The binder covers a mostly helical surface of a heavy-metal-associated domain-containing protein, along with the adjoining loops. This surface carries a pair of cysteines, several small residues and a mix of charged side chains.

Target sequence: MSEITLNVKGMKCGGCKKRVEDALVSLPGVSSVKIDLKKGEVQVAYDETSTGPEQIRKKIGEAGYQVA

The starting design is an antibody Fv: VH: QVQLQQSGAELVRAGSSVKMSCKASGYTFTEYYMNWVKQRPGQGLEWIGYILPKSDLSSYNEKFKGKTTLTVDRSSSTAYMQLRSLTSEDAAVYFCAREVFIKSPDDYVDLWSWGQGTTLTVSS VL: DIQMTQTTSSLSASLGDRVTISCRASQDIDKYLNWYQQKPDGTVKLLIYYASSLKSGVPSRFSGSGSGTDYSLTISNLEHEDIATYFCQQLESAPFTFGGGTKLEIK

Predicted structure:
Amino acid sequence: MSEITLNVKGMKCGGCKKRVEDALVSLPGVSSVKIDLKKGEVQVAYDETSTGPEQIRKKIGEAGYQVA
Amino acid sequence: QVQLQQSGAELVRAGSSVKMSCKASGYTFTEYYMNWVKQRPGQGLEWIGYILPKSDLSSYNEKFKGKTTLTVDRSSSTAYMQLRSLTSEDAAVYFCAREVFIKSPDDYVDLWSWGQGTTLTVSS
Amino acid sequence: DIQMTQTTSSLSASLGDRVTISCRASQDIDKYLNWYQQKPDGTVKLLIYYASSLKSGVPSRFSGSGSGTDYSLTISNLEHEDIATYFCQQLESAPFTFGGGTKLEIK
Repeated sequence: MSEITLNVKGMKCGGCKKRVEDALVSLPGVSSVKIDLKKGEVQVAYDETSTGPEQIRKKIGEAGYQVA
Repeated sequence: QVQLQQSGAELVRAGSSVKMSCKASGYTFTEYYMNWVKQRPGQGLEWIGYILPKSDLSSYNEKFKGKTTLTVDRSSSTAYMQLRSLTSEDAAVYFCAREVFIKSPDDYVDLWSWGQGTTLTVSS
Repeated sequence: DIQMTQTTSSLSASLGDRVTISCRASQDIDKYLNWYQQKPDGTVKLLIYYASSLKSGVPSRFSGSGSGTDYSLTISNLEHEDIATYFCQQLESAPFTFGGGTKLEIK
């Protein structure tokens, strides 16, 4: 189990939280997602044998948000 | 000017399915989430779910999982909602609403632009 | 789920009046709240977003306020075109829930 915290641009609303959560939970190997809207931070716990930081960043991009 | 043109009123027999449409114009269809909302008289408004047209990423209110399927046709800029196994509880007006995030002074906030609604009547 | 409550289901007022419509959330929604107007023909329009920000093109006699769990929409100098039902919606977390609506009539 690994954990990463990402800075995500444009994610400053309650609906934004939902979109990012939905995208990340669809990614196999993700066990938890915590979002701090005020800081623009996304904390992801994941199984490093199933996924990794690059796949996580890509999935956030597919939801329409940009990782800093 | 953003326009969401929804399909006409439907009268459908209980137990069958219906698929209604929401045709978008005046913006880049693929870039914005499309939400769907149910309105029953006396029951208020209920969020059904959304779909992002460019990736088909969708999410549903748990209450509507199993009842609804959201899809898009990108070539015609049209969103669809299918309701299955219709009952009298499904009789309602259904809206599509495009969601856009705009920048306020220090934040991004949600704005919804609504279609005109599609009335569904269910017959026994 | 966050419950949104509009305790007044209908109200009646006179032209030129000021009315205030209340909306309460079951938990803190941090101003992620929109106000909508639904005309008698069923047309829905956004009035206020982020609790207090006026949508472009909406008359300035509409205003919103509140924070935490308590929010309100104020309509000053009522006009005939204001006959409508007014809904609040929280956008803090899914499912994105709506208040039950407040129907405004002008006598």

All structures and binding outcomes here are computed predictions, not measurements. Binder residues carry H: for the heavy chain or L: for the light chain, target residues have no prefix, and numbering is sequential along each chain. Each variant is built on the working design, the best one up to that point.

## Variant 1

H:S55D with H:S59A on the target: probable impairment of predicted binding. Both sit in CDR-H2, where H:S55 grazes E62 and H:S59 hydrogen-bonds to K18 and D22. Alanine cannot make those bonds, and aspartate brings a negative charge near E62. Either could hurt, but the variant has no reliable pose to inspect.

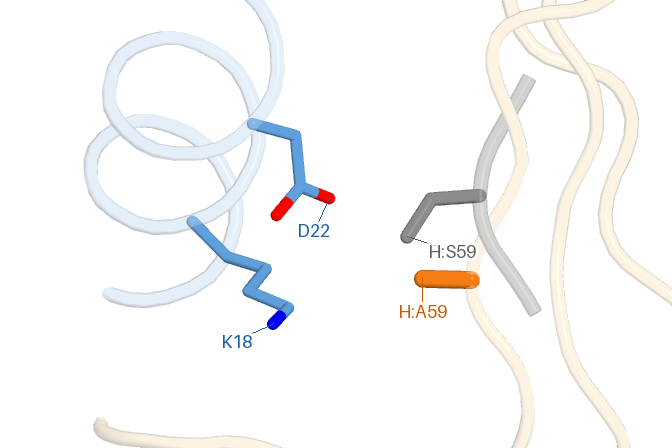
H:S59A is shown with K18 and D22, the old side chain in gray, the new one in orange and target residues in blue. These views use one predicted model apiece and draw its polar contacts as dashes; the text follows the consensus of the predictions, so the two can differ.

## Variant 2

Flag on H:Y108L with L:L91I: predicted affinity loss. H:Y108 in CDR-H3 rests against G10, while L:L91 in CDR-L3 forms backbone-to-backbone hydrogen bonds with G14 and G15. The variant cannot be placed with confidence. Losing the ring may weaken packing, or the beta-branched isoleucine may disturb the backbone pairing.

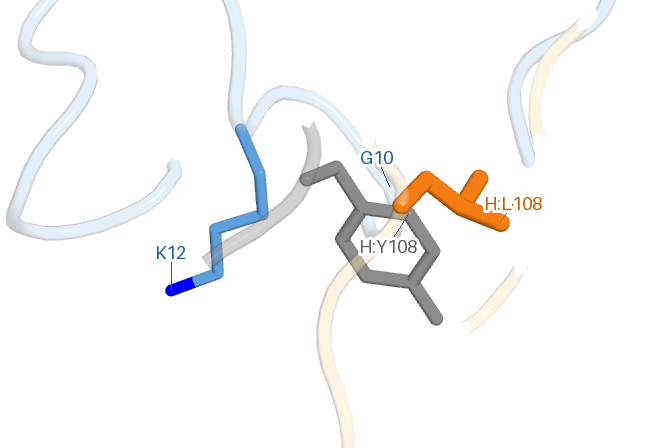
H:Y108L is shown with G10 and K12.

## Variant 3

With the working design as the baseline, H:S59Q with H:F101S lowers predicted affinity. H:F101 in CDR-H3 lies against C13, C16 and R19, a surface serine could hardly cover. Glutamine may also be too long to reproduce the bonds from H:S59 to K18 and D22. No dependable pose emerges to test either idea.

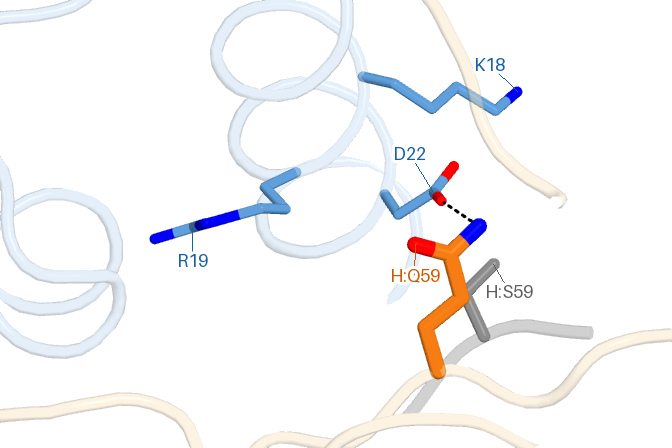
H:S59Q is shown with K18, R19 and D22.

## Variant 4

The likely effect of H:F101Y with L:Y32H is that predicted binding gets neither stronger nor weaker. H:Y101 holds no steady contact. In CDR-L1, L:Y32 bonds to the K12 backbone and touches K12, C13 and L37, whereas histidine meets only G14. The contacts do not explain why these losses are tolerated, and the starting design stays in place.

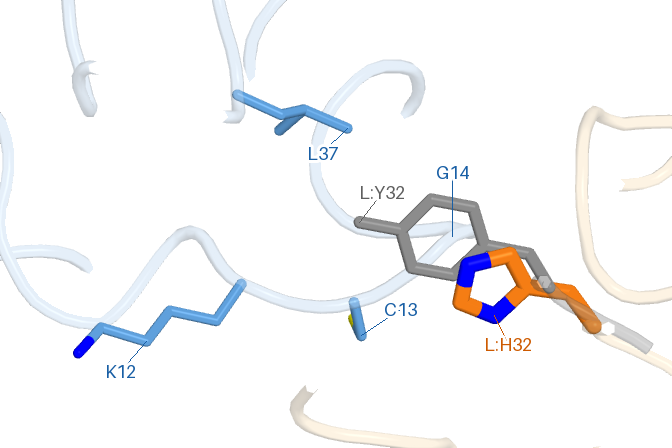
L:Y32H is shown with K12, C13, G14 and L37.

## Variant 5

H:E99V with L:Y32F on the target: probable improvement in predicted binding. In CDR-H3, valine gives up the salt bridge from H:E99 to R19 and only brushes the arginine. L:F32 loses the bond to the K12 backbone but keeps its packing, and H:Y50 no longer leans on K18.

Burying a polar group costs energy that its bonds do not always repay, which may explain the gain, though neither edit is tested alone. Both enter the working design.

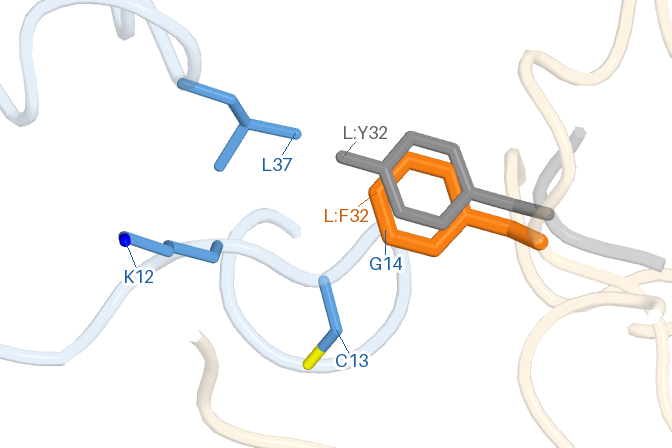
L:Y32F is shown with K12, C13, G14 and L37.

## Variant 6

Flag on L:L91Y with L:E92Y: predicted affinity loss. Beforehand, L:L91 pairs with the G15 backbone and L:E92 skims G14. The variant binds in a different pose, with L:Y91 against G14, L:Y92 against R19 and that backbone bond gone. The added rings may be too bulky for a close approach to the glycines.

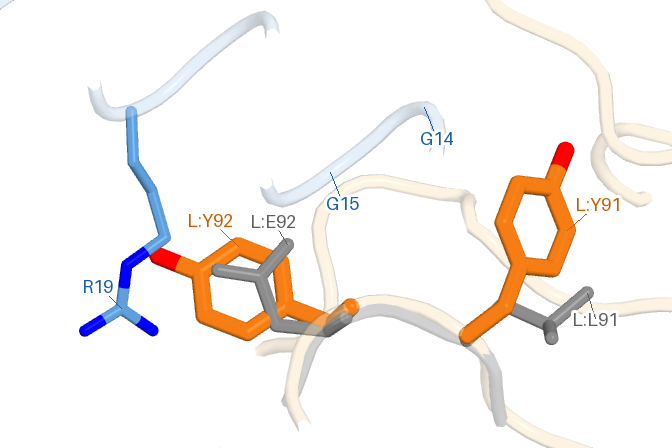
L:L91Y and L:E92Y are shown with G14, G15 and R19, the old binder laid onto the new pose.

## Variant 7

Against the working design, H:Y50H with H:K103Y lowers predicted affinity sharply. H:Y50 in CDR-H2 lies along R19 and hydrogen-bonds to D22, while H:K103 in CDR-H3 has no lasting contact. The shorter histidine may fail to serve both partners, but with paired edits and no reliable pose, the cause stays open.

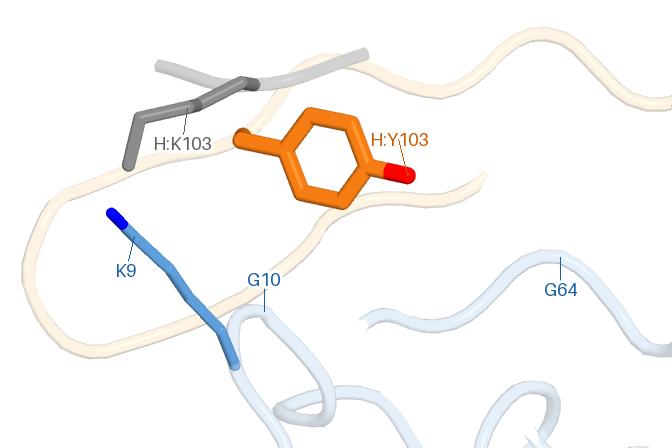
H:K103Y is shown with K9, G10 and G64, the variant laid onto the earlier design's pose.

## Variant 8

The likely effect of H:Y33E is that predicted binding gets weaker. In CDR-H1, H:Y33 packs against R19 and hydrogen-bonds to the A63 backbone, whereas glutamate merely grazes R19. Elsewhere, H:Y50 shifts its packing from R19 to K18, H:L57 leaves A23 and L:F96 picks up G14. An opposite charge near R19 appears to be a poor substitute for the tyrosine's ring and reach.

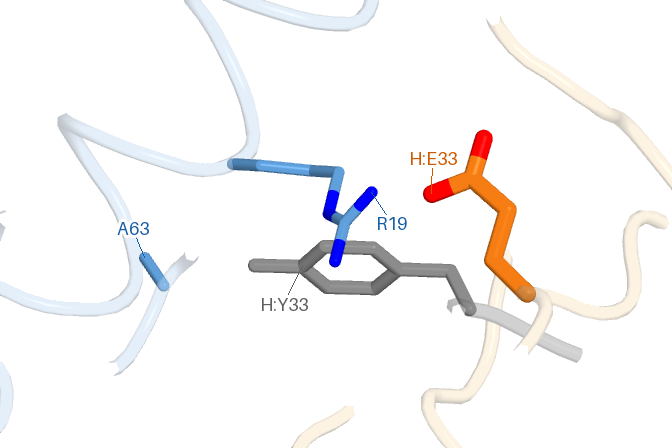
H:Y33E is shown with R19 and A63.

## Variant 9

H:S55I on the target: probable improvement in predicted binding. The serine has no steady contact in the working design, while isoleucine settles against E62. A glutamate has a nonpolar stem beneath its charge, and the larger hydrophobic side chain plausibly makes use of it. The edit is carried forward.

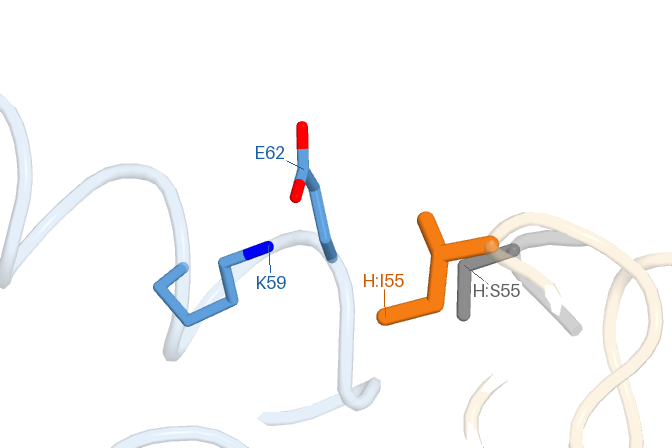
H:S55I is shown with K59 and E62.

## Variant 10

Flag on L:F96Y: predicted affinity loss. In CDR-L3, L:F96 touches G15 and K18, and tyrosine retains only G15. The added hydroxyl may fit poorly here and shift the ring away from the lysine.

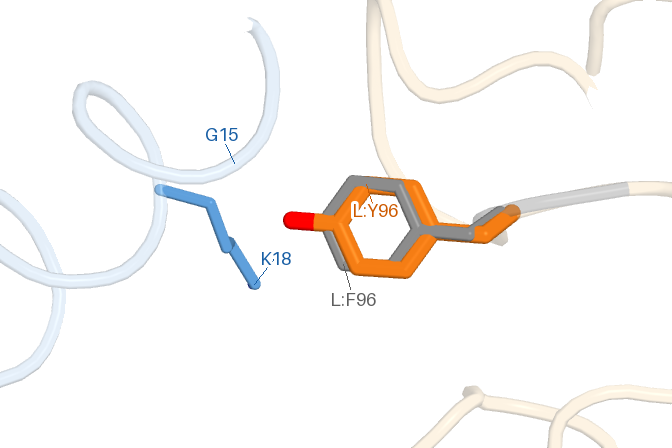
L:F96Y is shown with G15 and K18.

## Variant 11

With the working design as the baseline, H:Y108W with L:F96L lowers predicted affinity by a large margin. Tryptophan keeps G10 and adds K12, but leucine loses both G15 and K18. The visible loss is on the light chain, although the bulkier tryptophan could carry a cost of its own.

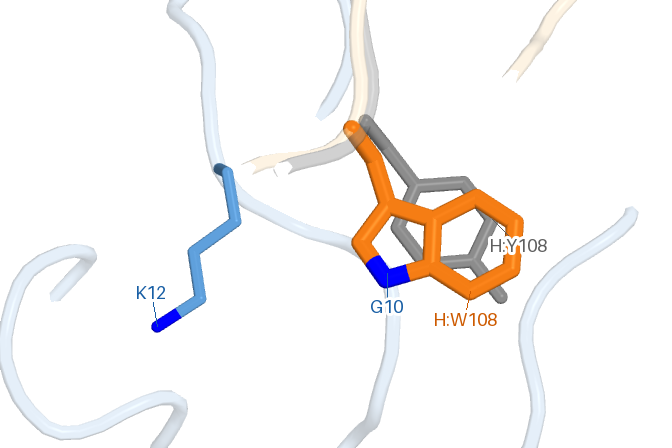
H:Y108W is shown with G10 and K12.

## Variant 12

The likely effect of H:D107Y with L:F32Y is that predicted binding stays about level. H:D107 in CDR-H3 packs against K12 and forms a salt bridge with it, while its replacement hardly reaches the lysine. L:Y32 keeps C13 and trades packing on K12 for a bond to its backbone. The changes may offset each other, and neither is kept.

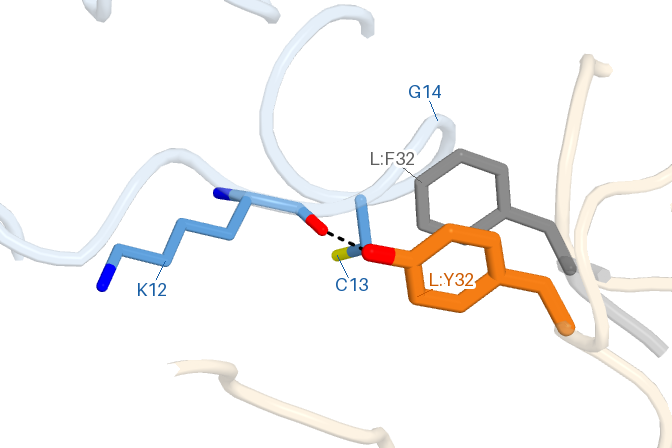
L:F32Y is shown with K12, C13 and G14.

## Variant 13

H:I55S with L:E92K on the target: probable severe impairment of predicted binding. No trustworthy pose remains. The reversion removes the isoleucine that meets E62, undoing an earlier gain. L:E92 only skims G14, but a lysine there may add repulsion from a surface bearing K12, K18 and R19.

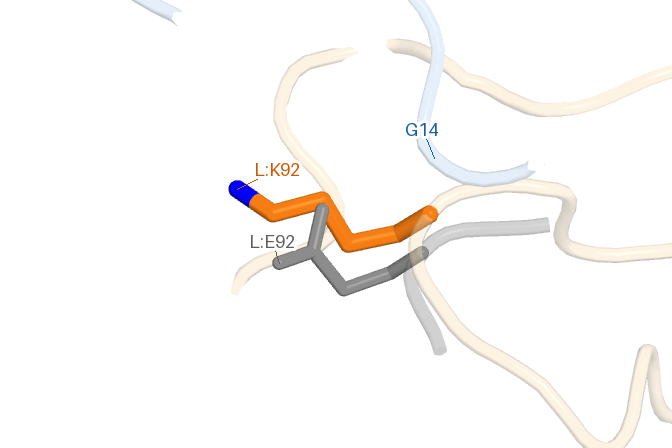
L:E92K is shown with G14.

## Variant 14

Flag on H:D110W: large predicted affinity loss. In the working design, H:D110 in CDR-H3 forms a salt bridge with R19. Tryptophan removes the charge and adds considerable bulk, and the binder can no longer be placed confidently. The position seems to need an acid, a small side chain or both.

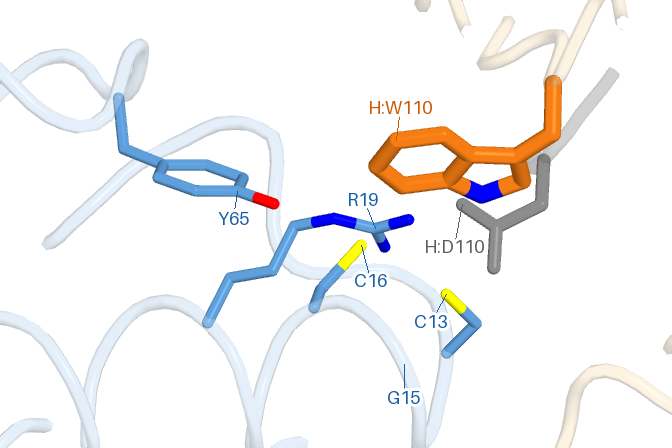
H:D110W is shown with C13, G15, C16, R19 and Y65.

## Variant 15

Relative to the working design, L:A94G keeps predicted affinity near baseline. L:A94 in CDR-L3 rests on K18, and without its methyl group the contact becomes faint. That packing seems dispensable in this setting, but the edit is not adopted.

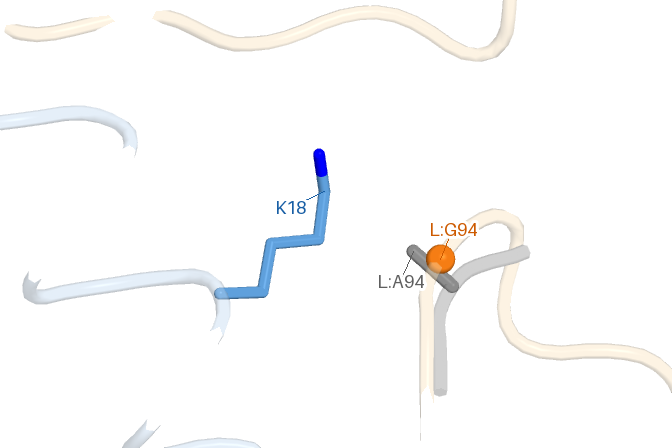
L:A94G is shown with K18.

## Variant 16

The likely effect of H:F101N with L:F96P is that predicted binding gets stronger. H:F101 at this stage lies against R19 and Y65, whereas asparagine lightly touches C13 and C16. Proline gives up the contacts of L:F96 with G15 and K18, and L:F32 loses K12.

These thinner contacts do not explain the gain. Proline might stiffen CDR-L3, and asparagine might suit the space beside the cysteines. Both edits join the working design.

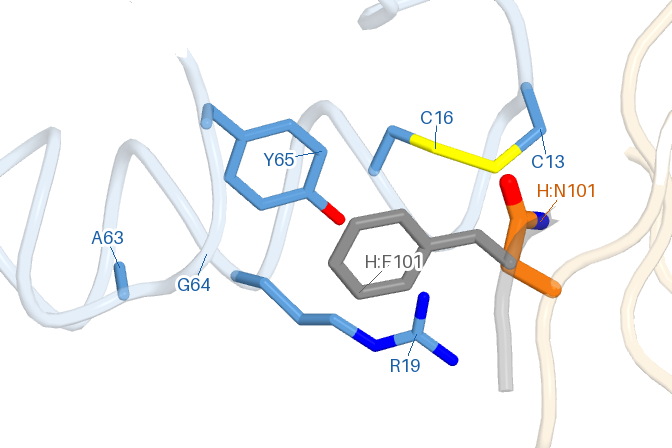
H:F101N is shown with C13, C16, R19 and Y65.

## Variant 17

L:A94G on the target: probable impairment of predicted binding. Glycine again weakens the contact with K18, and this time H:L57 also loses its packing against D22. With the L:F96 ring gone from K18, the alanine may matter more than before. An edit that is neutral in one design can be costly in the next.

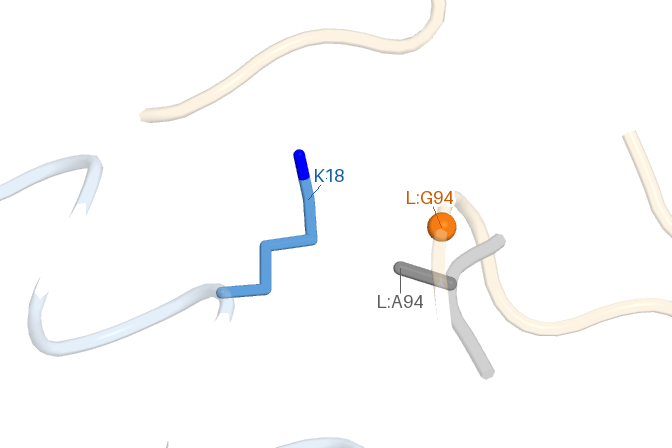
L:A94G is shown with K18.

## Variant 18

Flag on H:N101F: predicted affinity loss. The restored ring only grazes G64, in place of the light contacts with C13 and C16, although L:F32 regains K12. This isolates a preference for asparagine over phenylalanine when L:P96 is present, without the contacts making the reason clear. H:N101 stays.

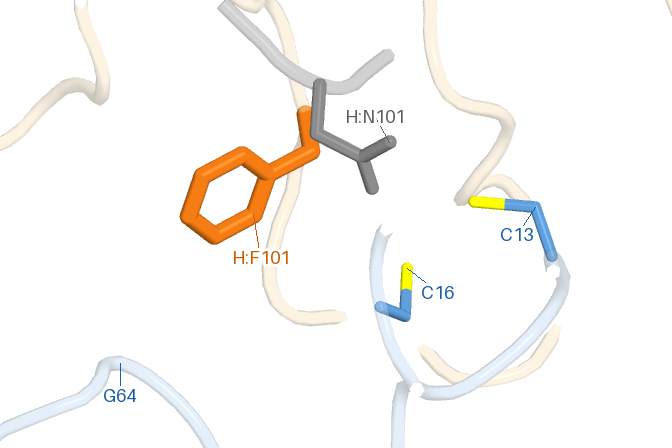
H:N101F is shown with C13, C16 and G64.

## The resulting design

The best design comes from variant 16 and carries H:S55I, H:E99V, H:F101N, L:Y32F and L:F96P. It is predicted to bind far better than the start, with moderate confidence in the modelled interface.

Final sequence: VH: QVQLQQSGAELVRAGSSVKMSCKASGYTFTEYYMNWVKQRPGQGLEWIGYILPKIDLSSYNEKFKGKTTLTVDRSSSTAYMQLRSLTSEDAAVYFCARVVNIKSPDDYVDLWSWGQGTTLTVSS VL: DIQMTQTTSSLSASLGDRVTISCRASQDIDKFLNWYQQKPDGTVKLLIYYASSLKSGVPSRFSGSGSGTDYSLTISNLEHEDIATYFCQQLESAPPTFGGGTKLEIK

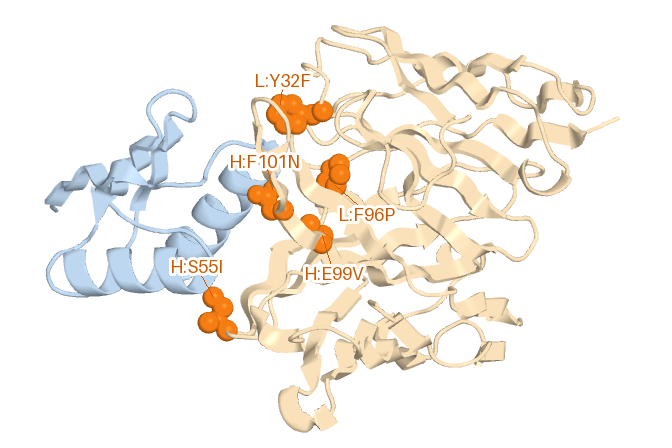
The whole final complex is shown with the target in pale blue, the binder in pale orange and side chains that differ from the start as orange spheres.

## What this target wants

The predictions favor an interface carried mainly by the heavy chain and centered on K18, R19 and D22. R19 takes aromatic packing from H:Y33 and H:Y50 and a salt bridge from H:D110. Hydroxyl groups link H:Y33 to the A63 backbone, H:Y50 to D22, and H:S59 to K18 and D22. Single edits support keeping H:Y33 and H:D110, while the evidence for H:Y50 and H:S59 comes from paired edits.

Around that center, the predictions favor nonpolar packing: H:I55 on E62, H:L52 on A63, H:L57 on D22 and A23, H:Y108 on K12 and L:A94 on K18. The two heavy-chain leucines are untested. H:V99 with L:F32, and H:N101 with L:P96, are best retained as pairs.

The predictions argue against glutamate at H:33, tryptophan at H:110, tyrosine at L:96, paired tyrosines at L:91 and L:92, and glycine at L:94 once H:N101 and L:P96 are in place. Contacts alone are an incomplete guide on this surface, since both favorable pairs of edits remove some.